Shaping a minibinder for a MarR family regulator

The starting design is a 92-residue minibinder that rests its third and fourth helices, along with a loop near its C-terminus, against a MarR family winged helix-turn-helix transcriptional regulator from Methylobacterium. Every structure and outcome here is computed, with the effect of each mutation judged from a predicted interface and never measured.

The target sequence, which may be one domain of the protein: MPEDDTPLVNPMEARLGYQLRRASAALMAGLAEALVPLDLRITEATVLMVLAENRNATQSALGRLLGIKRANMAPLVARLAARGLIDRAPVDRRSHGLHLTREGERLAAAAFRATAEYDGRFFGGDPDPEELRARLQVLWGAGAPEDGDE

The starting binder sequence: EPKLDLLRRKLRDGRARLRDLLRAARTPAQRAMAQDAIDFVQSKMDDGATEDEVEAWADRAQEKYPGVDPAFAAKVFEALVDILPGNDNFNQ

Co-folded model of the target and the binder:
Amino acid sequence: MPEDDTPLVNPMEARLGYQLRRASAALMAGLAEALVPLDLRITEATVLMVLAENRNATQSALGRLLGIKRANMAPLVARLAARGLIDRAPVDRRSHGLHLTREGERLAAAAFRATAEYDGRFFGGDPDPEELRARLQVLWGAGAPEDGDE
Amino acid sequence: EPKLDLLRRKLRDGRARLRDLLRAARTPAQRAMAQDAIDFVQSKMDDGATEDEVEAWADRAQEKYPGVDPAFAAKVFEALVDILPGNDNFNQ
């Protein structure tokens, strides 16, 4: 029998911030794994899924929506374009919107299914997921519903 | 002083990556874009670049070099973004 095999105690487990960090790391690892067959990073998949719902979104609007710094958007958009998943549409004189290609539509749908399936398993034990979602949104400020006149 | 050393290392590393891209360039447009990016980084060696300056460069480059393939452009943009301090986050 193992001697001195006393279970370790981590006092940080009483901290909600610690629990959130551990849960976030576990979630992110699972989402990344779910996207490996599609060869997509989590942020890339998110952009594709947003474009599937928001035609003609601009690069800057996507950055604001997703909390990605504007300088980081240029390489991300270029990578998706290089894979043939999006087109920049400066063809009209009124906008420089981003559009999914046919392949981009296919990958966006696949990414949506893969991430929704994992999200459902990850949170499947929660008795009130809508309440949890709302509380998490308060913590990072997603619930700022005003038009931001302030 | 350690912050200035880190900043200058990032700029030198970015310049080196861009010089590698220039050597790998196969079209005049690719060479022009890479050289333009090198010139930008060199102009920032003393004081560093801001996020706004890198973004402005990228916006202009998209108009100025429309013939450069997205894969090459992505590598140029990545090299420039990496010269910025504290620039390591996507919403993952």

On the binder's helix 3, Glu51 lies against target Lys69, while Asp52 and Glu55 form salt bridges with target Arg70. On helix 4, Pro70, Ala74, Phe77 and Val81 follow an alanine-rich target helix from its Ala71 to its Ala82. In the binder's loop, Asn87 hydrogen-bonds to target Asn72, and Phe90 rests on target Thr43 and Asn72. Mutations are always in the binder, and each mutant is made from and compared with the incumbent, the best design so far.

What does A71W+E78M do to helix 4? Binder Ala71 only grazes target Ala82, and binder Glu78 brushes target Pro75 and Arg79. The mutant is a poorer predicted binder, so the starting design stays. No reliable pose emerges from which to read new contacts. Tryptophan may be too bulky here, or methionine may forfeit a useful attraction to the arginine, but the two effects cannot be separated.

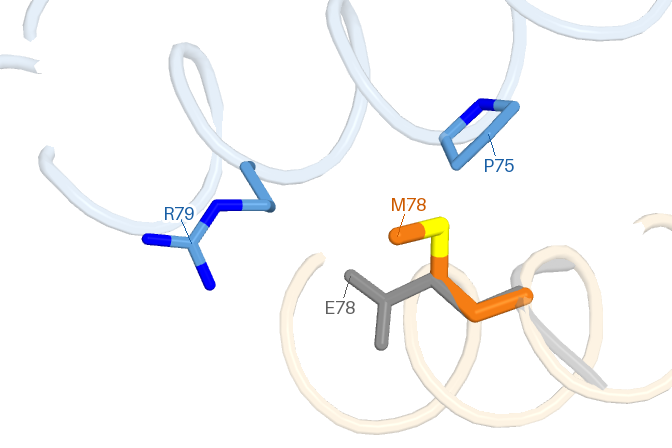
E78M beside target Pro75 and Arg79, with the mutant laid onto the earlier design's pose and, as in all close-ups, the old side chain gray, the new one orange and target residues blue. Dashes in these pictures mark polar contacts in a single prediction; the discussion ignores those that don't recur across predictions.

How does A58F fare on helix 3? Binder Ala58 just reaches target Ala74. Predicted affinity is higher, and the mutant becomes the incumbent. Phe58 lies against target Ala71 and Ala74. Alanines leave a low, nonpolar patch on a helix, and the ring probably covers surface that a methyl group could hardly reach.

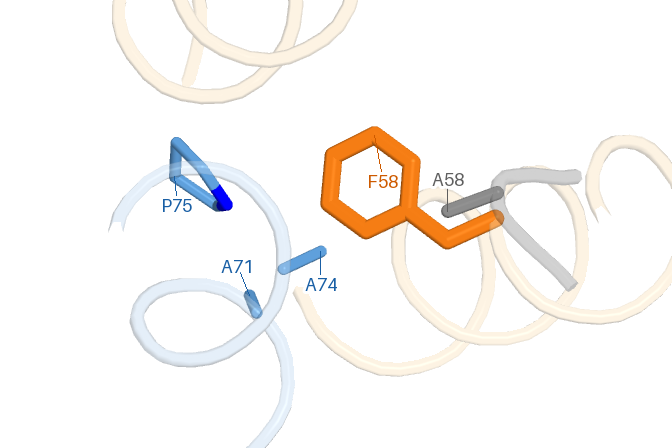
A58F with target Ala71, Ala74 and Pro75.

What follows from E55N, a turn earlier on that helix? Binder Glu55 lies against target Arg70 and Ala71, with a salt bridge to the arginine and a hydrogen bond to the alanine's backbone. This mutant outperforms the incumbent in silico, and Asn55 is carried forward. The salt bridge is gone, but the packing and the backbone hydrogen bond remain. A shorter, neutral side chain may fit this spot at less cost, especially since binder Asp59 also offers Arg70 a negative charge.

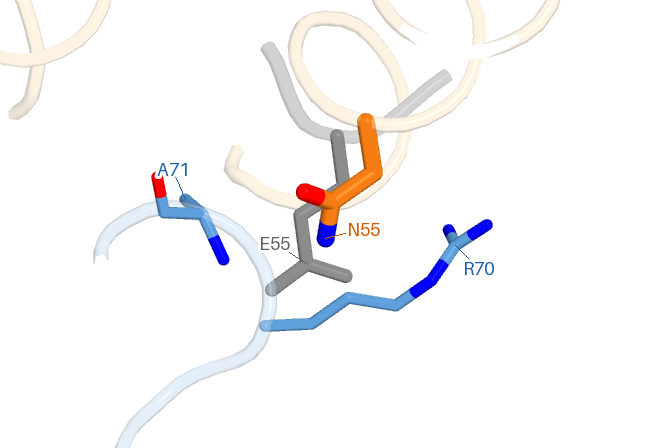
E55N with target Arg70 and Ala71.

What happens with D59W? Binder Asp59, on helix 3, forms a salt bridge with target Arg70. Predicted affinity is far lower, and the mutation is dropped. The model cannot place this mutant with confidence. Lost charge and added bulk are both plausible causes, and this substitution alone does not distinguish them.

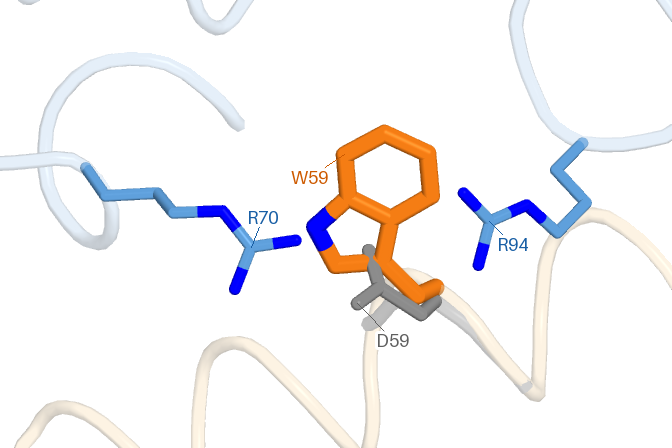
D59W with target Arg70 and Arg94, the mutant laid onto the earlier design's pose.

And what about D59Q? It replaces the same partner of target Arg70 with a neutral, polar side chain. The result is again a much poorer predicted binder, and Asp59 stays. There is no dependable pose here either. Since glutamine is far smaller than tryptophan, the likeliest common cause is loss of the carboxylate. Set beside E55N, this suggests that salt bridges to the same arginine can differ greatly in value.

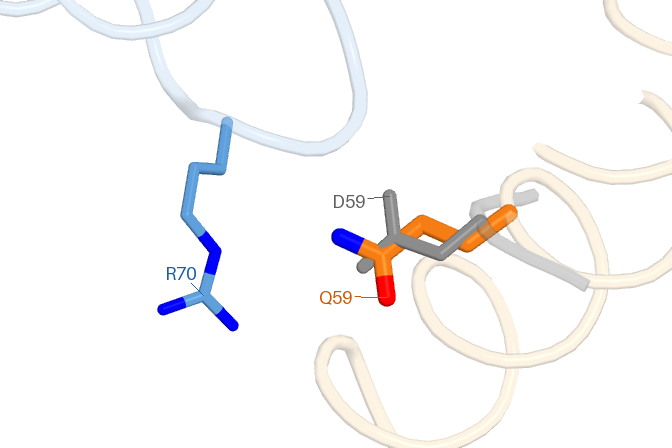
D59Q with target Arg70.

How does the binder's terminal loop respond to F90N? In the incumbent, Phe90 rests on target Asn72, Pro75 and Arg79. Predicted affinity is essentially unchanged, so Phe90 is retained. Asn90 makes only a glancing contact with target Asn72. The ring's packing seems to be worth little, perhaps because the loop is mobile; its partners already differ from those in the starting design.

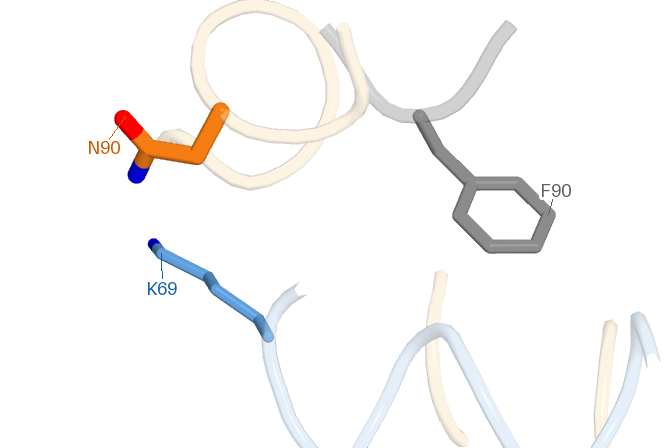
F90N with target Lys69, the earlier binder laid onto the new pose.

What comes of E63D+P66A? Neither binder Glu63, on helix 3, nor Pro66, in the following loop, has a steady contact with the target. The pair makes a better predicted binder, and both mutations are kept. Asp63 lightly touches Arg88 and His96 on the target's strands, Ala66 still has no steady partner, and binder Gln62 gains a hydrogen bond to target Gln59. A shorter acid and a less constrained loop may help this end of the helix settle against the target, though neither mutation can be credited alone.

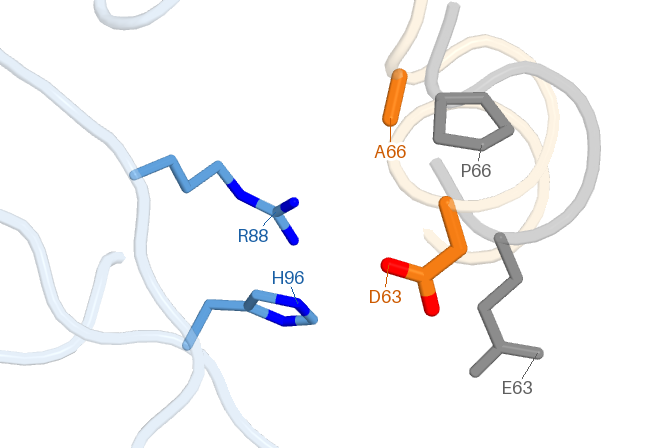
E63D+P66A with target Arg88 and His96.

What is the effect of V81A on helix 4? Binder Val81 sits against target Ala71. The mutant underperforms in silico and is set aside. Ala81 rests on target Pro75 instead, while binder Gln62 loses its hydrogen bond to target Gln59 and binder Pro70 comes away from target Ala81. In this background, the smaller side chain appears to let the binder shift, disturbing contacts some distance away.

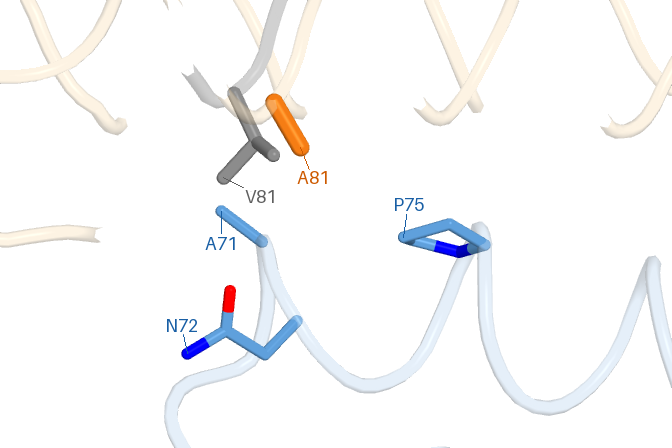
V81A with target Ala71, Asn72 and Pro75.

Where does F77W lead? Binder Phe77, also on helix 4, covers target Ala74, Pro75 and Ala78. Predicted affinity is much lower, and the incumbent stands. Trp77 still meets target Ala74 and Pro75 but no longer Ala78, and binder Asn55 loses its packing and hydrogen bond with target Ala71. Binder Asp59 gains a hydrogen bond to target Ser60 and packs against Arg70, and binder Gln62 packs against target Gln59. The larger ring may sit poorly on this shallow surface, although the contacts alone do not account for so large a drop.

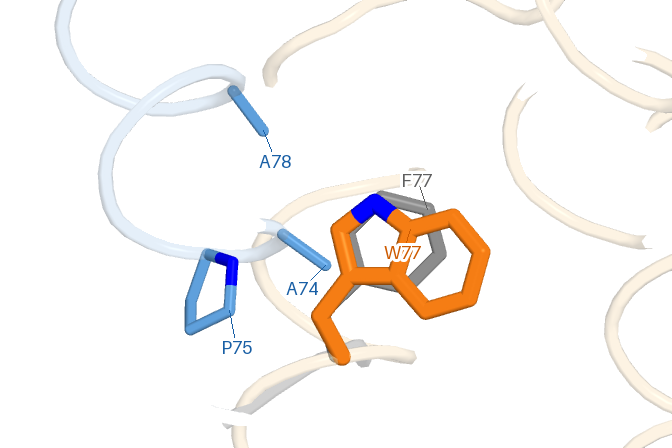
F77W with target Ala74, Pro75 and Ala78.

How does K44L+V81A compare? Binder Lys44, on helix 2, has no steady target contact, and Val81 again starts out against target Ala71. This mutant is a better predicted binder and takes over as the incumbent, with both mutations. Leu44 has no steady contact either, and binder Ala81 merely skims target Ala71, Asn72 and Pro75. Binder Phe58 and Asp59 now pack against target Arg70, and Asp59 hydrogen-bonds to target Ser60. Meanwhile binder Asn55 lets go of target Ala71, and binder Phe77 of target Ala78.

Because V81A alone lowers predicted affinity from the same incumbent, K44L makes the difference in this pairing, perhaps by altering how the binder's own helices pack. It is not tested with Val81 in place. Several of the same contact shifts also accompany F77W, so they cannot by themselves explain either outcome.

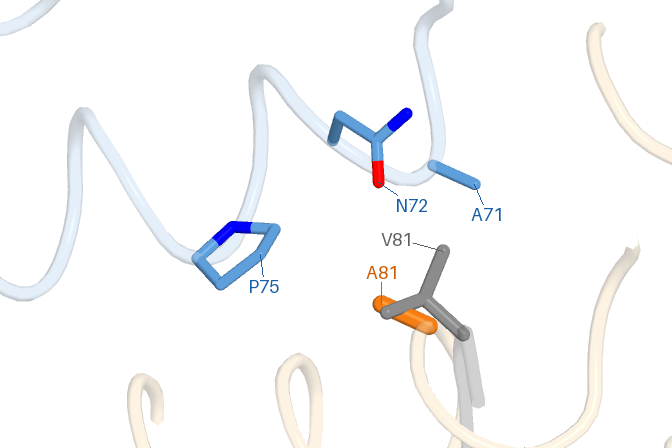
V81A, from the K44L+V81A mutant, with target Ala71, Asn72 and Pro75.

What does D59S+F77L bring? Binder Asp59 now hydrogen-bonds to target Ser60 as well as packing and pairing with Arg70, and binder Phe77 lies on target Ala74 and Pro75. The mutant underperforms by a wide margin in silico and is discarded. Ser59 offers only a hydrogen bond to Arg70, while Leu77 keeps the ring's partners. Binder Gln62 moves from target Gln59 to Ala74 and Arg88, and binder Asp63 leaves target Arg94 and Ser95 for a salt bridge with Arg88. Losing the charge at position 59 fits the earlier results there, but the leucine may contribute too.

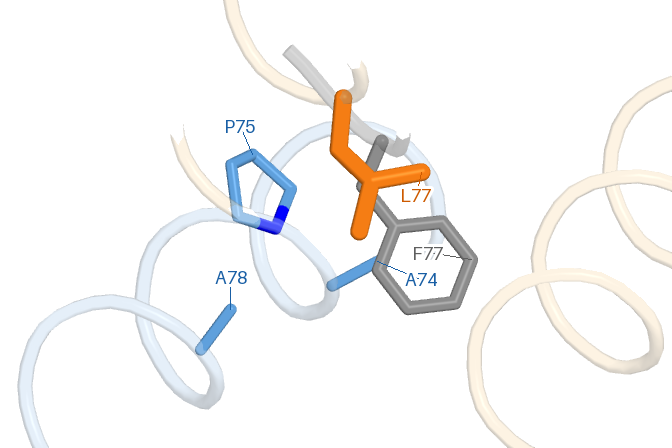
F77L, from the D59S+F77L mutant, with target Ala74, Pro75 and Ala78.

What does L84F do in the loop after helix 4? Binder Leu84 is in faint contact with target Ala71. Predicted affinity holds about level, and the mutation is not adopted. Phe84 lies more fully on that alanine, and binder Phe90 picks up target Met28 and Ile42. As with F90N, packing from this loop seems to count for little.

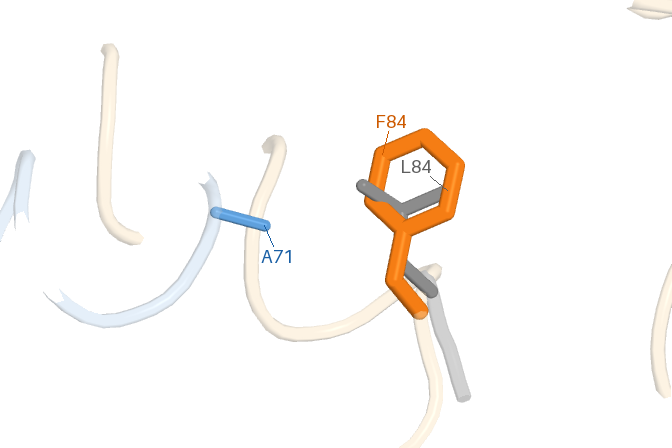
L84F with target Ala71.

How does the design take F77A+F90I? Binder Phe77 sits on target Ala74 and Pro75, and binder Phe90 on target Asn72. This is a far poorer predicted binder, and both phenylalanines stay. No trustworthy pose is found. Since position 90 accepts asparagine in an earlier design, removing the ring at position 77 is the likelier cause, though the pair does not prove it.

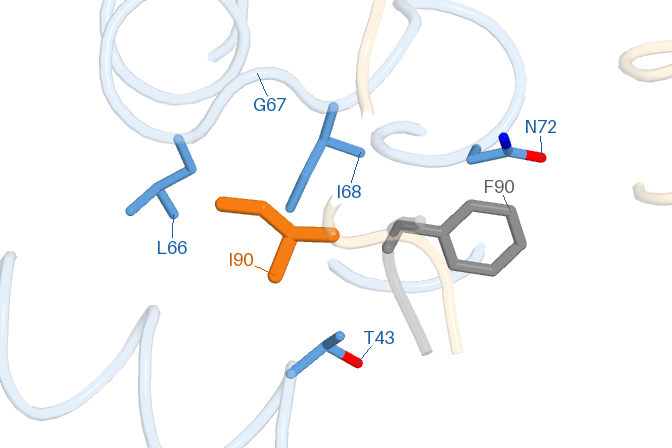
F90I, from the F77A+F90I mutant, with target Thr43, Leu66, Gly67, Ile68 and Asn72.

What changes with Q62N on helix 3? Binder Gln62 lies against target Gln59 and hydrogen-bonds to it. The mutant performs on a par with the incumbent in silico, which keeps its place. Asn62 preserves both interactions, although binder Asp59 loses its hydrogen bond to target Ser60. An amide of either length seems to serve, and the bond to the serine looks dispensable.

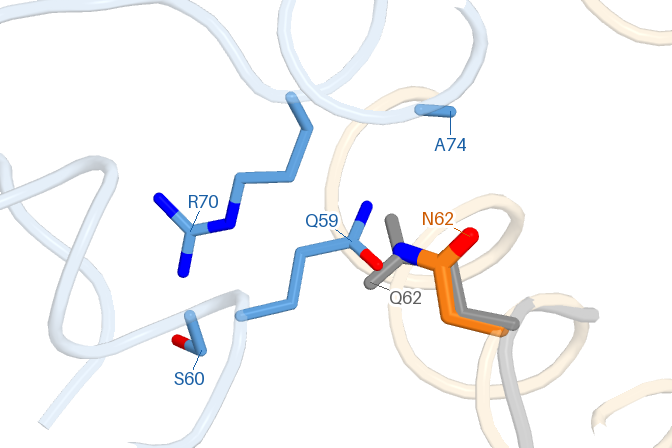
Q62N with target Gln59, Ser60, Arg70 and Ala74.

What is the result of A71K? Binder Ala71, on helix 4, just brushes target Ala82. There is no appreciable change in predicted affinity, so the alanine remains. Lys71 rests against target Ala82, probably through its hydrocarbon stem, with its charge left in solvent. This position evidently has room for a long, flexible side chain but gains little from one.

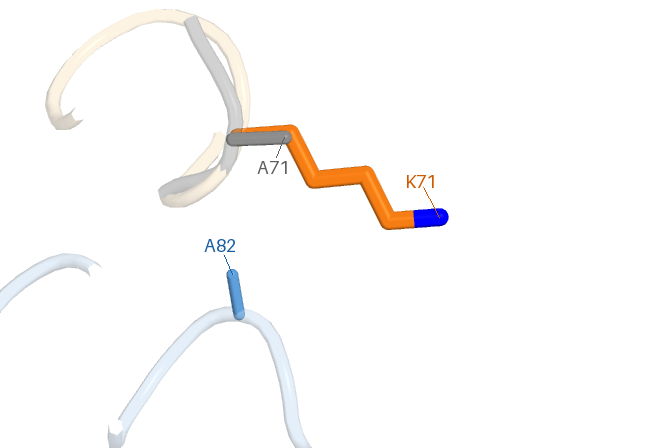
A71K with target Ala82.

How does Q62M+N87Q turn out? Binder Gln62 packs and hydrogen-bonds with target Gln59, and binder Asn87, in the terminal loop, grazes target Lys69 and Asn72. Predicted affinity is lower, and neither mutation is kept. Gln87 makes the same light contacts, but Met62 turns to target Ala74, Val77 and Arg88. Binder Asp63 trades target Arg94 and Ser95 for a salt bridge with Arg88, and binder Asp59 loses its bond to target Ser60. Nonpolar packing may be a poor substitute for the amide pairing that Q62N preserves, though a share for N87Q cannot be excluded.

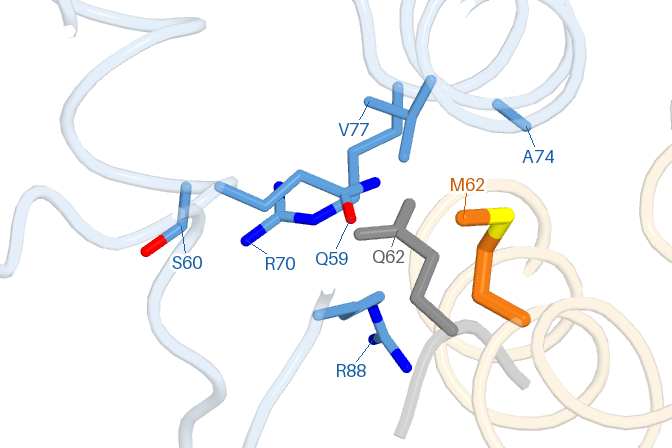
Q62M, from the Q62M+N87Q mutant, with target Gln59, Ser60, Arg70, Ala74, Val77 and Arg88.

The best design overall carries K44L+E55N+A58F+E63D+P66A+V81A. It is a far better predicted binder than the starting design, and its interface is modelled with confidence.

Its sequence: EPKLDLLRRKLRDGRARLRDLLRAARTPAQRAMAQDAIDFVQSLMDDGATEDEVNAWFDRAQDKYAGVDPAFAAKVFEALADILPGNDNFNQ

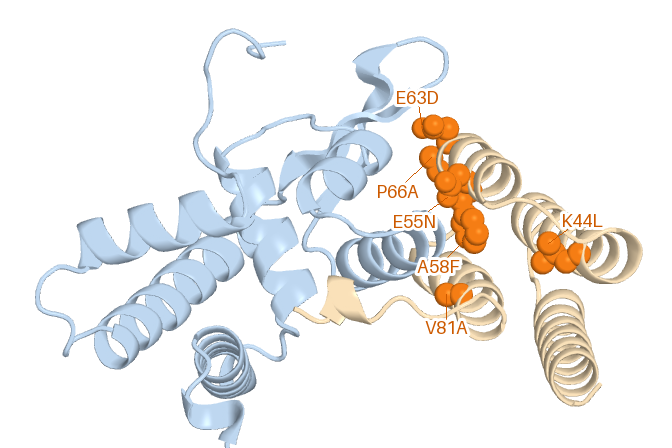
The whole final complex, with the target pale blue, the binder pale orange and the side chains that differ from the start as orange spheres.

The predictions favor a binder that holds target Arg70 with an aspartate at position 59 and covers the neighboring alanine-rich helix with phenylalanines. Phe58 lies over target Arg70, Ala71 and Ala74, and Phe77 over target Ala74 and Pro75, with a neutral Asn55 also resting on the arginine. Farther along, binder Pro70 and Ala74 fit against the target helix from Ala78 to Ala82, and binder Glu78 pairs with target Arg79, though none of these is tested alone. Toward the target's strands, the models favor an amide at binder position 62 facing target Gln59. Beside it, binder Asp63 lies on target Arg94 and Ser95 and hydrogen-bonds to His96, which binder Ala66 also touches.

The changes to avoid, by these predictions, are removing the charge at binder position 59 and replacing Phe77, since every mutant that does either fares much worse, with the smaller residues at 77 tested only in pairs. Alanine at binder position 81 is favored only in company with Leu44. Extra packing from binder position 71 or the terminal loop brings no clear predicted gain.